# Fitting an antibody to an arginine-rich site

How does an antibody hold a surface where positively charged arginines crowd among greasy side chains and exposed backbone? That is the problem posed by the N-terminus and nearby loops and helices of ribosome-binding factor A from *Desulforamulus reducens*.

Target: MSHRPERVAEAIKKEVADLIRNDIKDPRIGFVTITGVEVTRDLSFAKIFISVMGSDAHRQETLSILQKSAGYMRSEIGRRIKLRHAPELIFKLDTSLDHGTRIAEILHEINSQEAKPTHE

Starting antibody Fv: VH: QVQLKESGPGLVAPSQSLSITCTVSGFSLTSPEDSWIRQPPGKGLEWLGVIESSGAAYYNSAFLSRLSISKDNSKSQVFLKMNSLQTDDTAIYYCVRSEKDYEIVWGAGTTVTVSS VL: DVLMTQTPLSLPVSLGDQASISCRSSQSLLDEFGDNLLEWYLQKPGQSPQLLIYKASNRFSGVPDRFSGSGSGTDFTLKINRVEAEDLGLYYCFQDVDVRLTFGGGTKLEIK

In silico complex, binder last:
Amino acid sequence: MSHRPERVAEAIKKEVADLIRNDIKDPRIGFVTITGVEVTRDLSFAKIFISVMGSDAHRQETLSILQKSAGYMRSEIGRRIKLRHAPELIFKLDTSLDHGTRIAEILHEINSQEAKPTHE
Amino acid sequence: QVQLKESGPGLVAPSQSLSITCTVSGFSLTSPEDSWIRQPPGKGLEWLGVIESSGAAYYNSAFLSRLSISKDNSKSQVFLKMNSLQTDDTAIYYCVRSEKDYEIVWGAGTTVTVSS
Amino acid sequence: DVLMTQTPLSLPVSLGDQASISCRSSQSLLDEFGDNLLEWYLQKPGQSPQLLIYKASNRFSGVPDRFSGSGSGTDFTLKINRVEAEDLGLYYCFQDVDVRLTFGGGTKLEIK
Repeated sequence: MSHRPERVAEAIKKEVADLIRNDIKDPRIGFVTITGVEVTRDLSFAKIFISVMGSDAHRQETLSILQKSAGYMRSEIGRRIKLRHAPELIFKLDTSLDHGTRIAEILHEINSQEAKPTHE
Repeated sequence: QVQLKESGPGLVAPSQSLSITCTVSGFSLTSPEDSWIRQPPGKGLEWLGVIESSGAAYYNSAFLSRLSISKDNSKSQVFLKMNSLQTDDTAIYYCVRSEKDYEIVWGAGTTVTVSS
Repeated sequence: DVLMTQTPLSLPVSLGDQASISCRSSQSLLDEFGDNLLEWYLQKPGQSPQLLIYKASNRFSGVPDRFSGSGSGTDFTLKINRVEAEDLGLYYCFQDVDVRLTFGGGTKLEIK
């Protein structure tokens, strides 16, 4: 058993990090670290956890900008990794240090939605 | 070293439900996937479904209406539930854990007989 | 779903013969990284299946070099050079490119 979704997740982590560093030219984006990527087995969704240095307001602003750029990044990732259908990108702040229980709740919530195929 | 042990009912009456528990021992550092696979007497292997480390489950299309896979990470257990059993559901049921780099561990299997 | 067609269903051999098992898939098993996501398993009598070959052609650790896998896309072959008694059993091909995993129907390798 190949663990193909995990390989795709690692490739997405690399490519999104590169896109944020080199292609998203918005000065309001702070120093961003991708702490993890989770991809559904059918490759419909990729959840991208980020850590942002600065205030809570700056973190939320950075999250908003990245989510608005998700369509562009999805298209680029599909081209770079040669995916037939690139996953929808969902950015989340990594709050594990502050709210470890909350992260478990978010993962459960996303996985419950993904257990039923969305229309594609 | 990871080990898997299936625990099931052995004998089940037709039209009833099957519940099998897979207890996983040992430690894993990767994102494991757990599959259920069955083998009817004298027949080939049949993949039933998989549950990812995230809890998302995917099923063989022939079983979608009557099969459920779930897990309890706090107990290191994976569960199979199958409804509306018939005699052709008689098989050895395996749980299988897959780790990265083709590290695959099979349980010994548990025999389920569906008979009046 | 990806259909996996395995031939022959039964393969009687003499010890020392070469054996060849074919597996065909209804869809390409090639992934985004250039790997064919096809595995070969052997189930010896009374045992759980064991992995022989992964990514169509790579022998798993501890598998003798008399086992070789080949093929790409939709056509795959397992060859056993000089069959030994310990090689007898049920052989399965398996695909892992689709979200729903599937086995071939199996091939019984047995002595004439």

Antibody residues are marked HC (heavy chain) or LC (light chain), numbered sequentially along each chain. All structures and outcomes here are computed, not measured. Each step modifies the running best, initially the starting Fv.

## Step 1: LC D96V

LC D96, in CDR3, touches target M1, hydrogen-bonds to target S2 and forms a salt bridge with target R41. Against the target, LC D96V is a predicted regression from the running best.

Valine still touches target M1 and S2 but cannot make the polar bonds, which probably explains the decline. HC S98 also loses its hydrogen bonds to target H3.

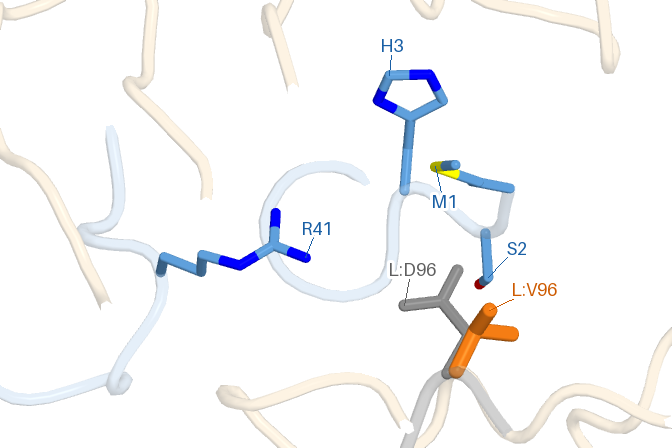
LC D96V near target M1, S2, H3 and R41, with the old side chain gray, the new one orange and target residues blue. In every panel, a dashed line is a polar contact in that particular model; the text follows the consensus of the predictions, so the two can differ.

## Step 2: LC D96Y

Tyrosine now replaces the same aspartate that links target S2 and R41. Introduce LC D96Y and what you get is a predicted decline in binding.

The ring rests against target S2 and H3, but the same polar bonds disappear. Both replacements suggest that packing cannot substitute for this carboxylate, so LC D96 stays.

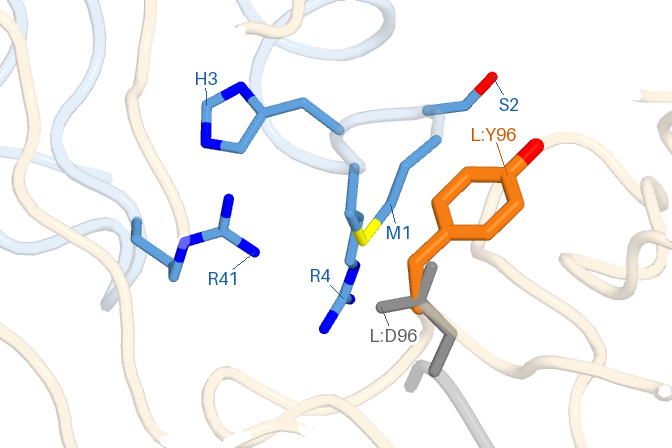
LC D96Y near target M1, S2, H3, R4 and R41.

## Step 3: HC Y58R and LC K55N

HC Y58, in CDR2, lies against target R41 and D42 and hydrogen-bonds to the R41 backbone. LC K55, also in CDR2, sits near the like-charged target R7. The bottom line on this pair is poorer predicted binding.

The pose shifts. LC N55 has no steady contact, while HC R58 loses the hydrogen bond and brings positive charge beside target R41. That repulsion may outweigh any relief near target R7.

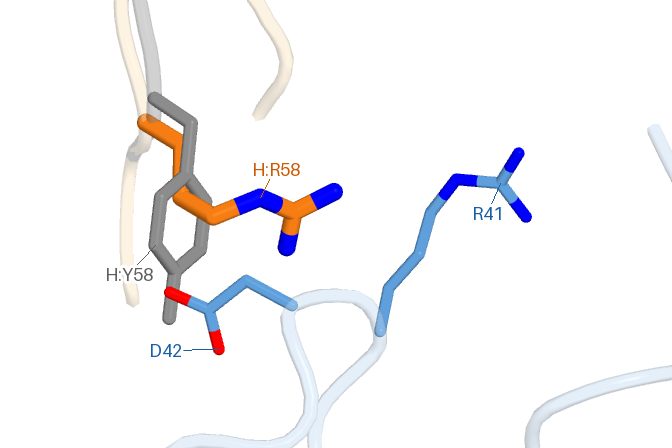
HC Y58R near target R41 and D42, with the old binder laid onto the new pose.

## Step 4: HC E33N

HC E33, in CDR1, touches target H3 and pairs with target R41. When it comes to HC E33N, modelled binding gets better.

Asparagine keeps the histidine contact, and in a shifted pose HC E52 takes over the salt bridge. With LC D96 also serving target R41, the original acid may have been surplus. HC N33 is carried forward.

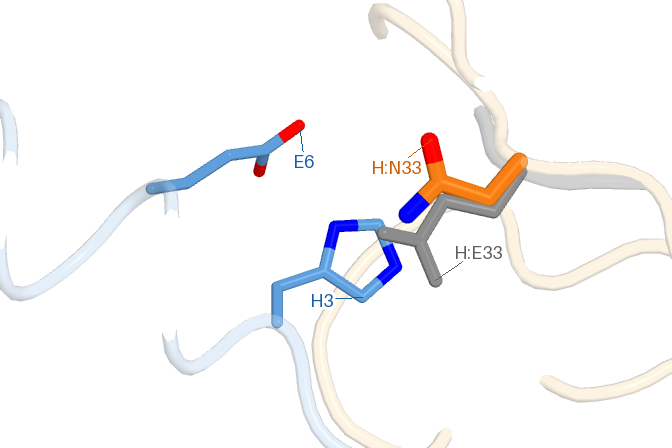
HC E33N near target H3 and E6, with the old binder laid onto the new pose.

## Step 5: HC N33M, Y102G, I104D and LC V97A

HC N33 touches target H3. In HC CDR3, Y102 covers target M1 and S2, and I104 also meets target M1. LC V97, in CDR3, bonds through its backbone to target R4. This variant's affinity is estimated to be lower than that of the running best.

HC M33 reaches target M1 and R41, and HC D104 bonds to the target M1 backbone, but HC G102 and LC A97 only graze the target. The HC E52 salt bridge also breaks. Stripping hydrophobic cover from the methionine is one plausible cost among several.

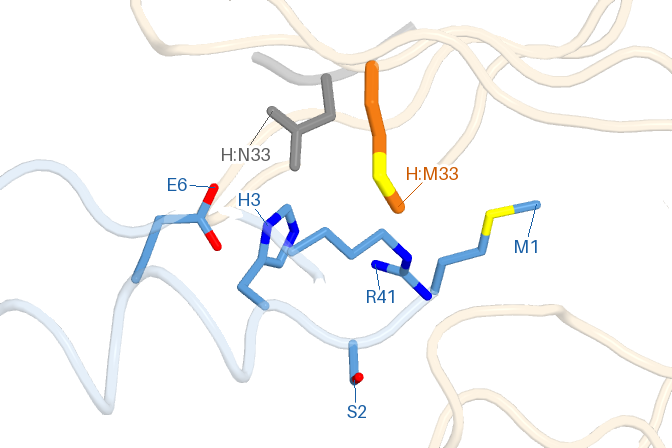
HC N33M near target M1, S2, H3, E6 and R41.

## Step 6: HC Y58E and LC V99N

HC Y58 and LC V99, in CDR3, both pack against and hydrogen-bond to target R41; the valine also touches target D42. The pair is a computed regression from the running best.

HC E58 keeps its hydrogen bond but forms no salt bridge, and LC N99 loses the backbone bond. The arginine may prefer less polar neighbours here, though either change could be responsible.

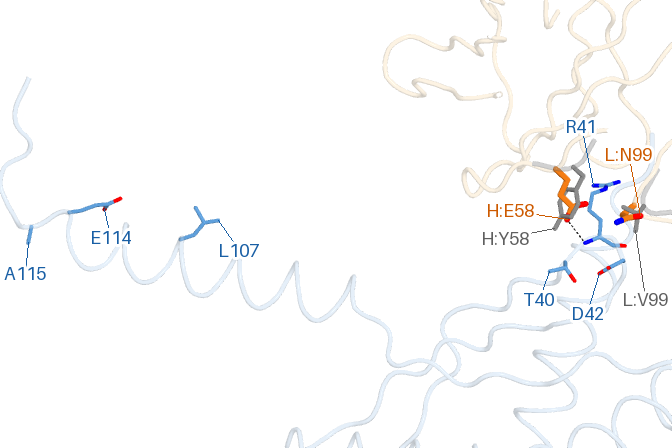
HC Y58E and LC V99N near target T40, R41, D42, L107, E114 and A115.

## Step 7: HC Y102S

This time the tyrosine covering target M1 and S2 changes alone. Introduce HC Y102S and predicted binding declines.

Serine makes no steady contact, the pose shifts, and LC D96 loses its salt bridge to target R41. The ring probably helps seat the N-terminus, a job too big for serine or glycine.

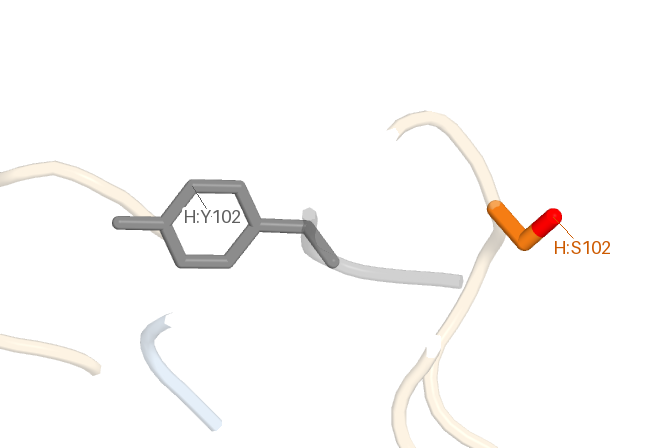
HC Y102S, with the old binder laid onto the new pose and no target residue close enough to draw.

## Step 8: HC I51T, S54Y, Y59F and LC D31E

In HC CDR2, I51 and Y59 make no steady target contact, and S54 brushes target I103. LC D31, in CDR1, pairs with target R7. The bottom line is much poorer predicted binding.

HC Y54 gains contact with target E38, V39 and T40, and LC E31 keeps the salt bridge. Yet the pose shifts, and HC S98 loses a hydrogen bond to target H3. These contacts do not explain so large a drop.

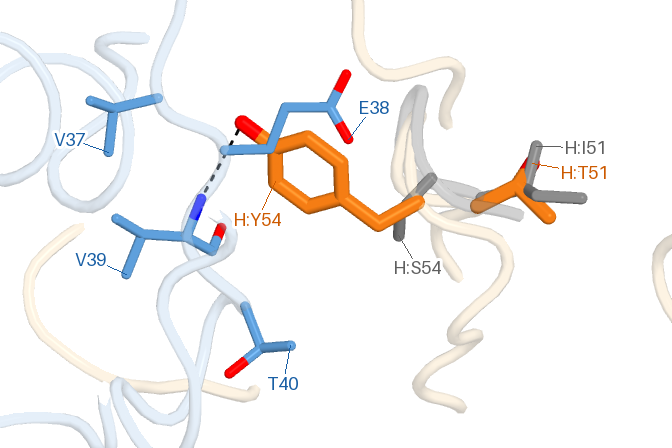
HC S54Y and I51T near target V37, E38, V39 and T40, with the old binder laid onto the new pose.

## Step 9: LC V97Y and L101Y

In LC CDR3, V97 bonds through its backbone to target R4, and L101 grazes target R41. With both tyrosines in place, binding is predicted to get better.

LC Y97 keeps the backbone bond, and both packs against and hydrogen-bonds to target R4 and R84. LC Y101 meets target M1, and the LC S28 backbone reaches target R84 as the pose shifts. Tyrosine plausibly suits arginines by offering a flat face and a hydroxyl. Both changes are carried forward.

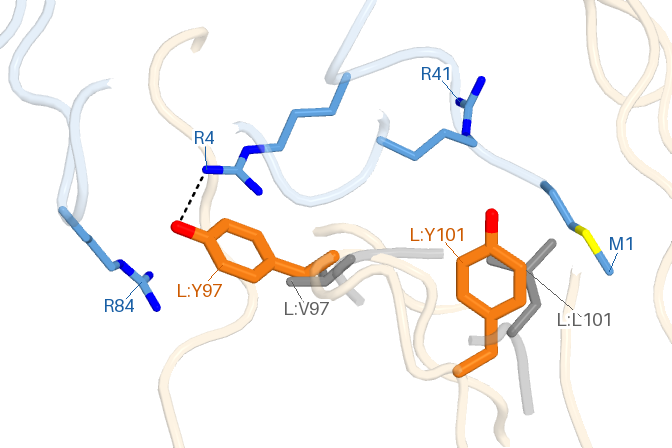
LC V97Y and L101Y near target M1, R4, R41 and R84.

## Step 10: HC L29S and E99Q

HC L29, in CDR1, has no steady target contact, and HC E99, in CDR3, only skims target H3. Estimated affinity is close to that of the running best.

Neither replacement engages the target further, which likely explains the tie. Neither is kept.

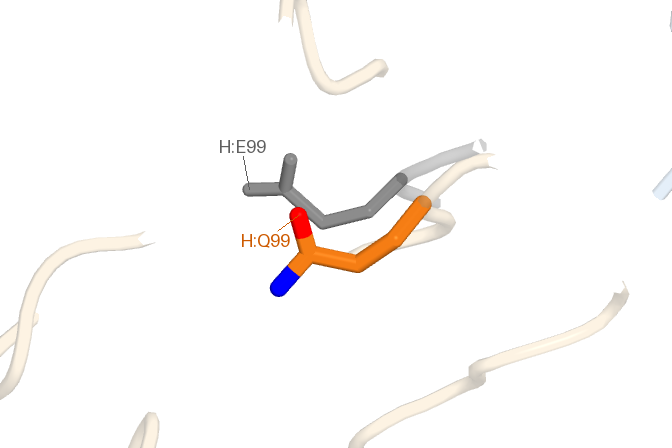
HC E99Q, with no target residue close enough to draw.

## Step 11: LC Y101V

LC Y101 rests against target M1. Its replacement by valine brings essentially no predicted change from the running best.

Valine loses that contact, so this ring seems dispensable, pointing to LC Y97 as the likelier source of the gain in step 9. The running best retains LC Y101.

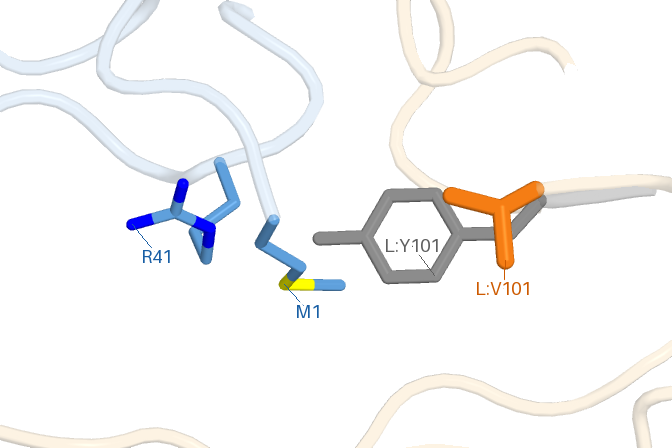
LC Y101V near target M1 and R41.

## Step 12: HC Y58D, K100Y, D101E and LC Y97L

HC Y58 touches target R41 and D42, HC K100 and D101 in CDR3 contact target H3, and LC Y97 holds target R4 and R84. Introduce these changes and you get no clear shift in modelled binding.

LC L97 keeps hold of target R4 but lets go of R84. HC Y100 makes only glancing contact, and HC E101 meets target S2. Meanwhile HC D58 pairs with target R41, and HC S98 bonds to target H3. Gains may offset losses, and the set is not kept.

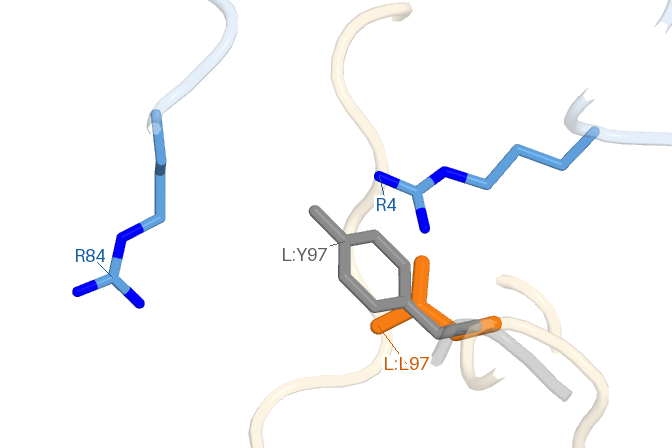
LC Y97L near target R4 and R84.

## Step 13: HC E99Q

The glutamate skimming target H3 now changes alone. The bottom line is that predicted binding is essentially unaffected.

Glutamine makes the same faint contact, suggesting that this charge matters little. The running best stands.

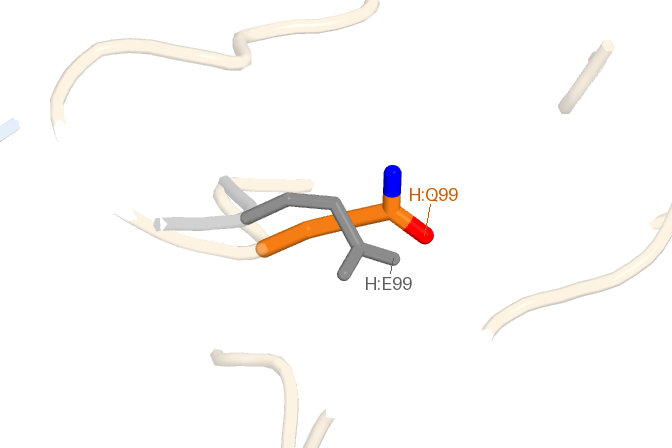
HC E99Q, with the old binder laid onto the new pose and no target residue close enough to draw.

## Step 14: LC D31F and F33R

In LC CDR1, D31 now lies at the fringe of target R4 and R7, while F33 packs against target R7, V8 and A11 on the helix. With this pair, modelled binding gets much worse.

The antibody adopts a different pose, where LC F31 touches target E10 and LC R33 has no steady partner. Removing an acid and swapping a hydrophobic ring for a positive charge probably both sit badly with this basic helix.

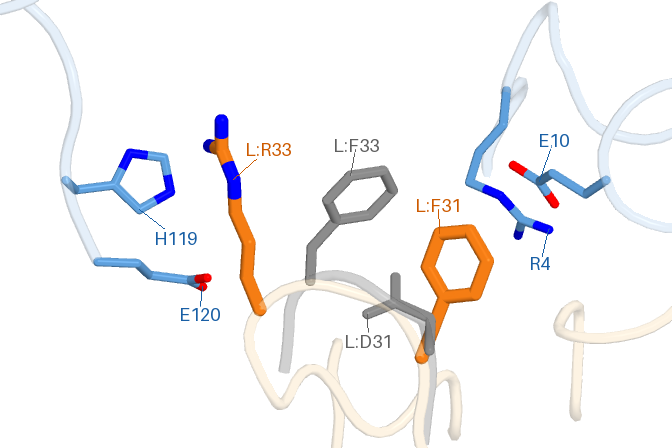
LC F33R and D31F near target R4, E10, H119 and E120, with the old binder laid onto the new pose.

## Step 15: HC S35H, E99Q, E103D and LC Y101S

HC S35, in CDR1, grazes target M1, which LC Y101 also touches. In HC CDR3, E99 skims target H3 and E103 has no steady contact. This variant's affinity is estimated to be higher than that of the running best.

HC H35 packs against target M1, while LC S101 only brushes target R41; HC Q99 and D103 add no contact. In the shifted pose, HC V50 and Y58 regain interactions with target R41. Histidine may fill space around the methionine, but no variant isolates its effect. All these changes are kept.

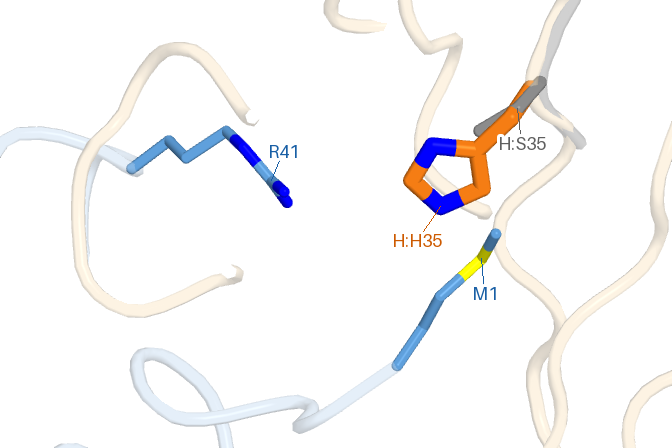
HC S35H near target M1 and R41, with the old binder laid onto the new pose.

## The resulting design

The overall best carries HC E33N, S35H, E99Q and E103D with LC V97Y and L101S. It is predicted to bind far better than the starting Fv, with a confidently modelled interface.

Final Fv: VH: QVQLKESGPGLVAPSQSLSITCTVSGFSLTSPNDHWIRQPPGKGLEWLGVIESSGAAYYNSAFLSRLSISKDNSKSQVFLKMNSLQTDDTAIYYCVRSQKDYDIVWGAGTTVTVSS VL: DVLMTQTPLSLPVSLGDQASISCRSSQSLLDEFGDNLLEWYLQKPGQSPQLLIYKASNRFSGVPDRFSGSGSGTDFTLKINRVEAEDLGLYYCFQDYDVRSTFGGGTKLEIK

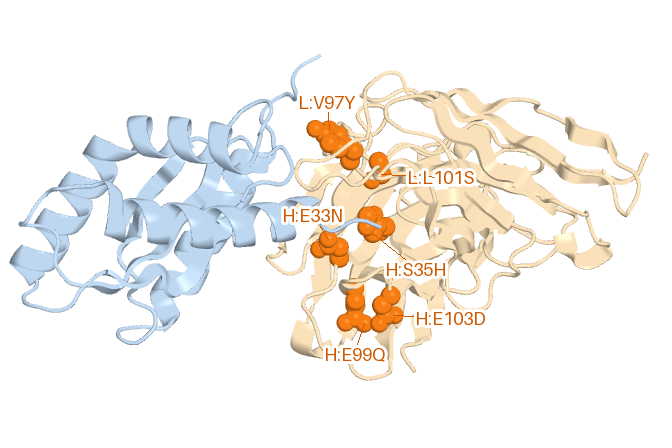
The final complex, with the target pale blue, the binder pale orange and side chains that differ from the start as orange spheres.

## What this target wants

The predictions favor enclosing target M1 with rings and hydrophobic side chains, notably HC Y102, alongside HC H35, HC I104 and LC F94. They favor an aspartate at LC 96 to link target S2 and R41, and neutral asparagine over glutamate at HC 33.

In the favored model, acids meet the arginines: HC E52 at target R41, LC E32 at target R4, and LC D31 and D35 at target R7. Aromatic rings complete the fit, with HC Y58 against target R41, LC Y97 against target R4 and R84, and LC F33 on the helix. HC 99 and LC 101 appear tolerant.

The predictions argue against trading the LC 96 carboxylate for bulk or shrinking HC Y102. Less certainly, since those changes came in pairs, they also disfavor adding positive charge beside the target's arginines.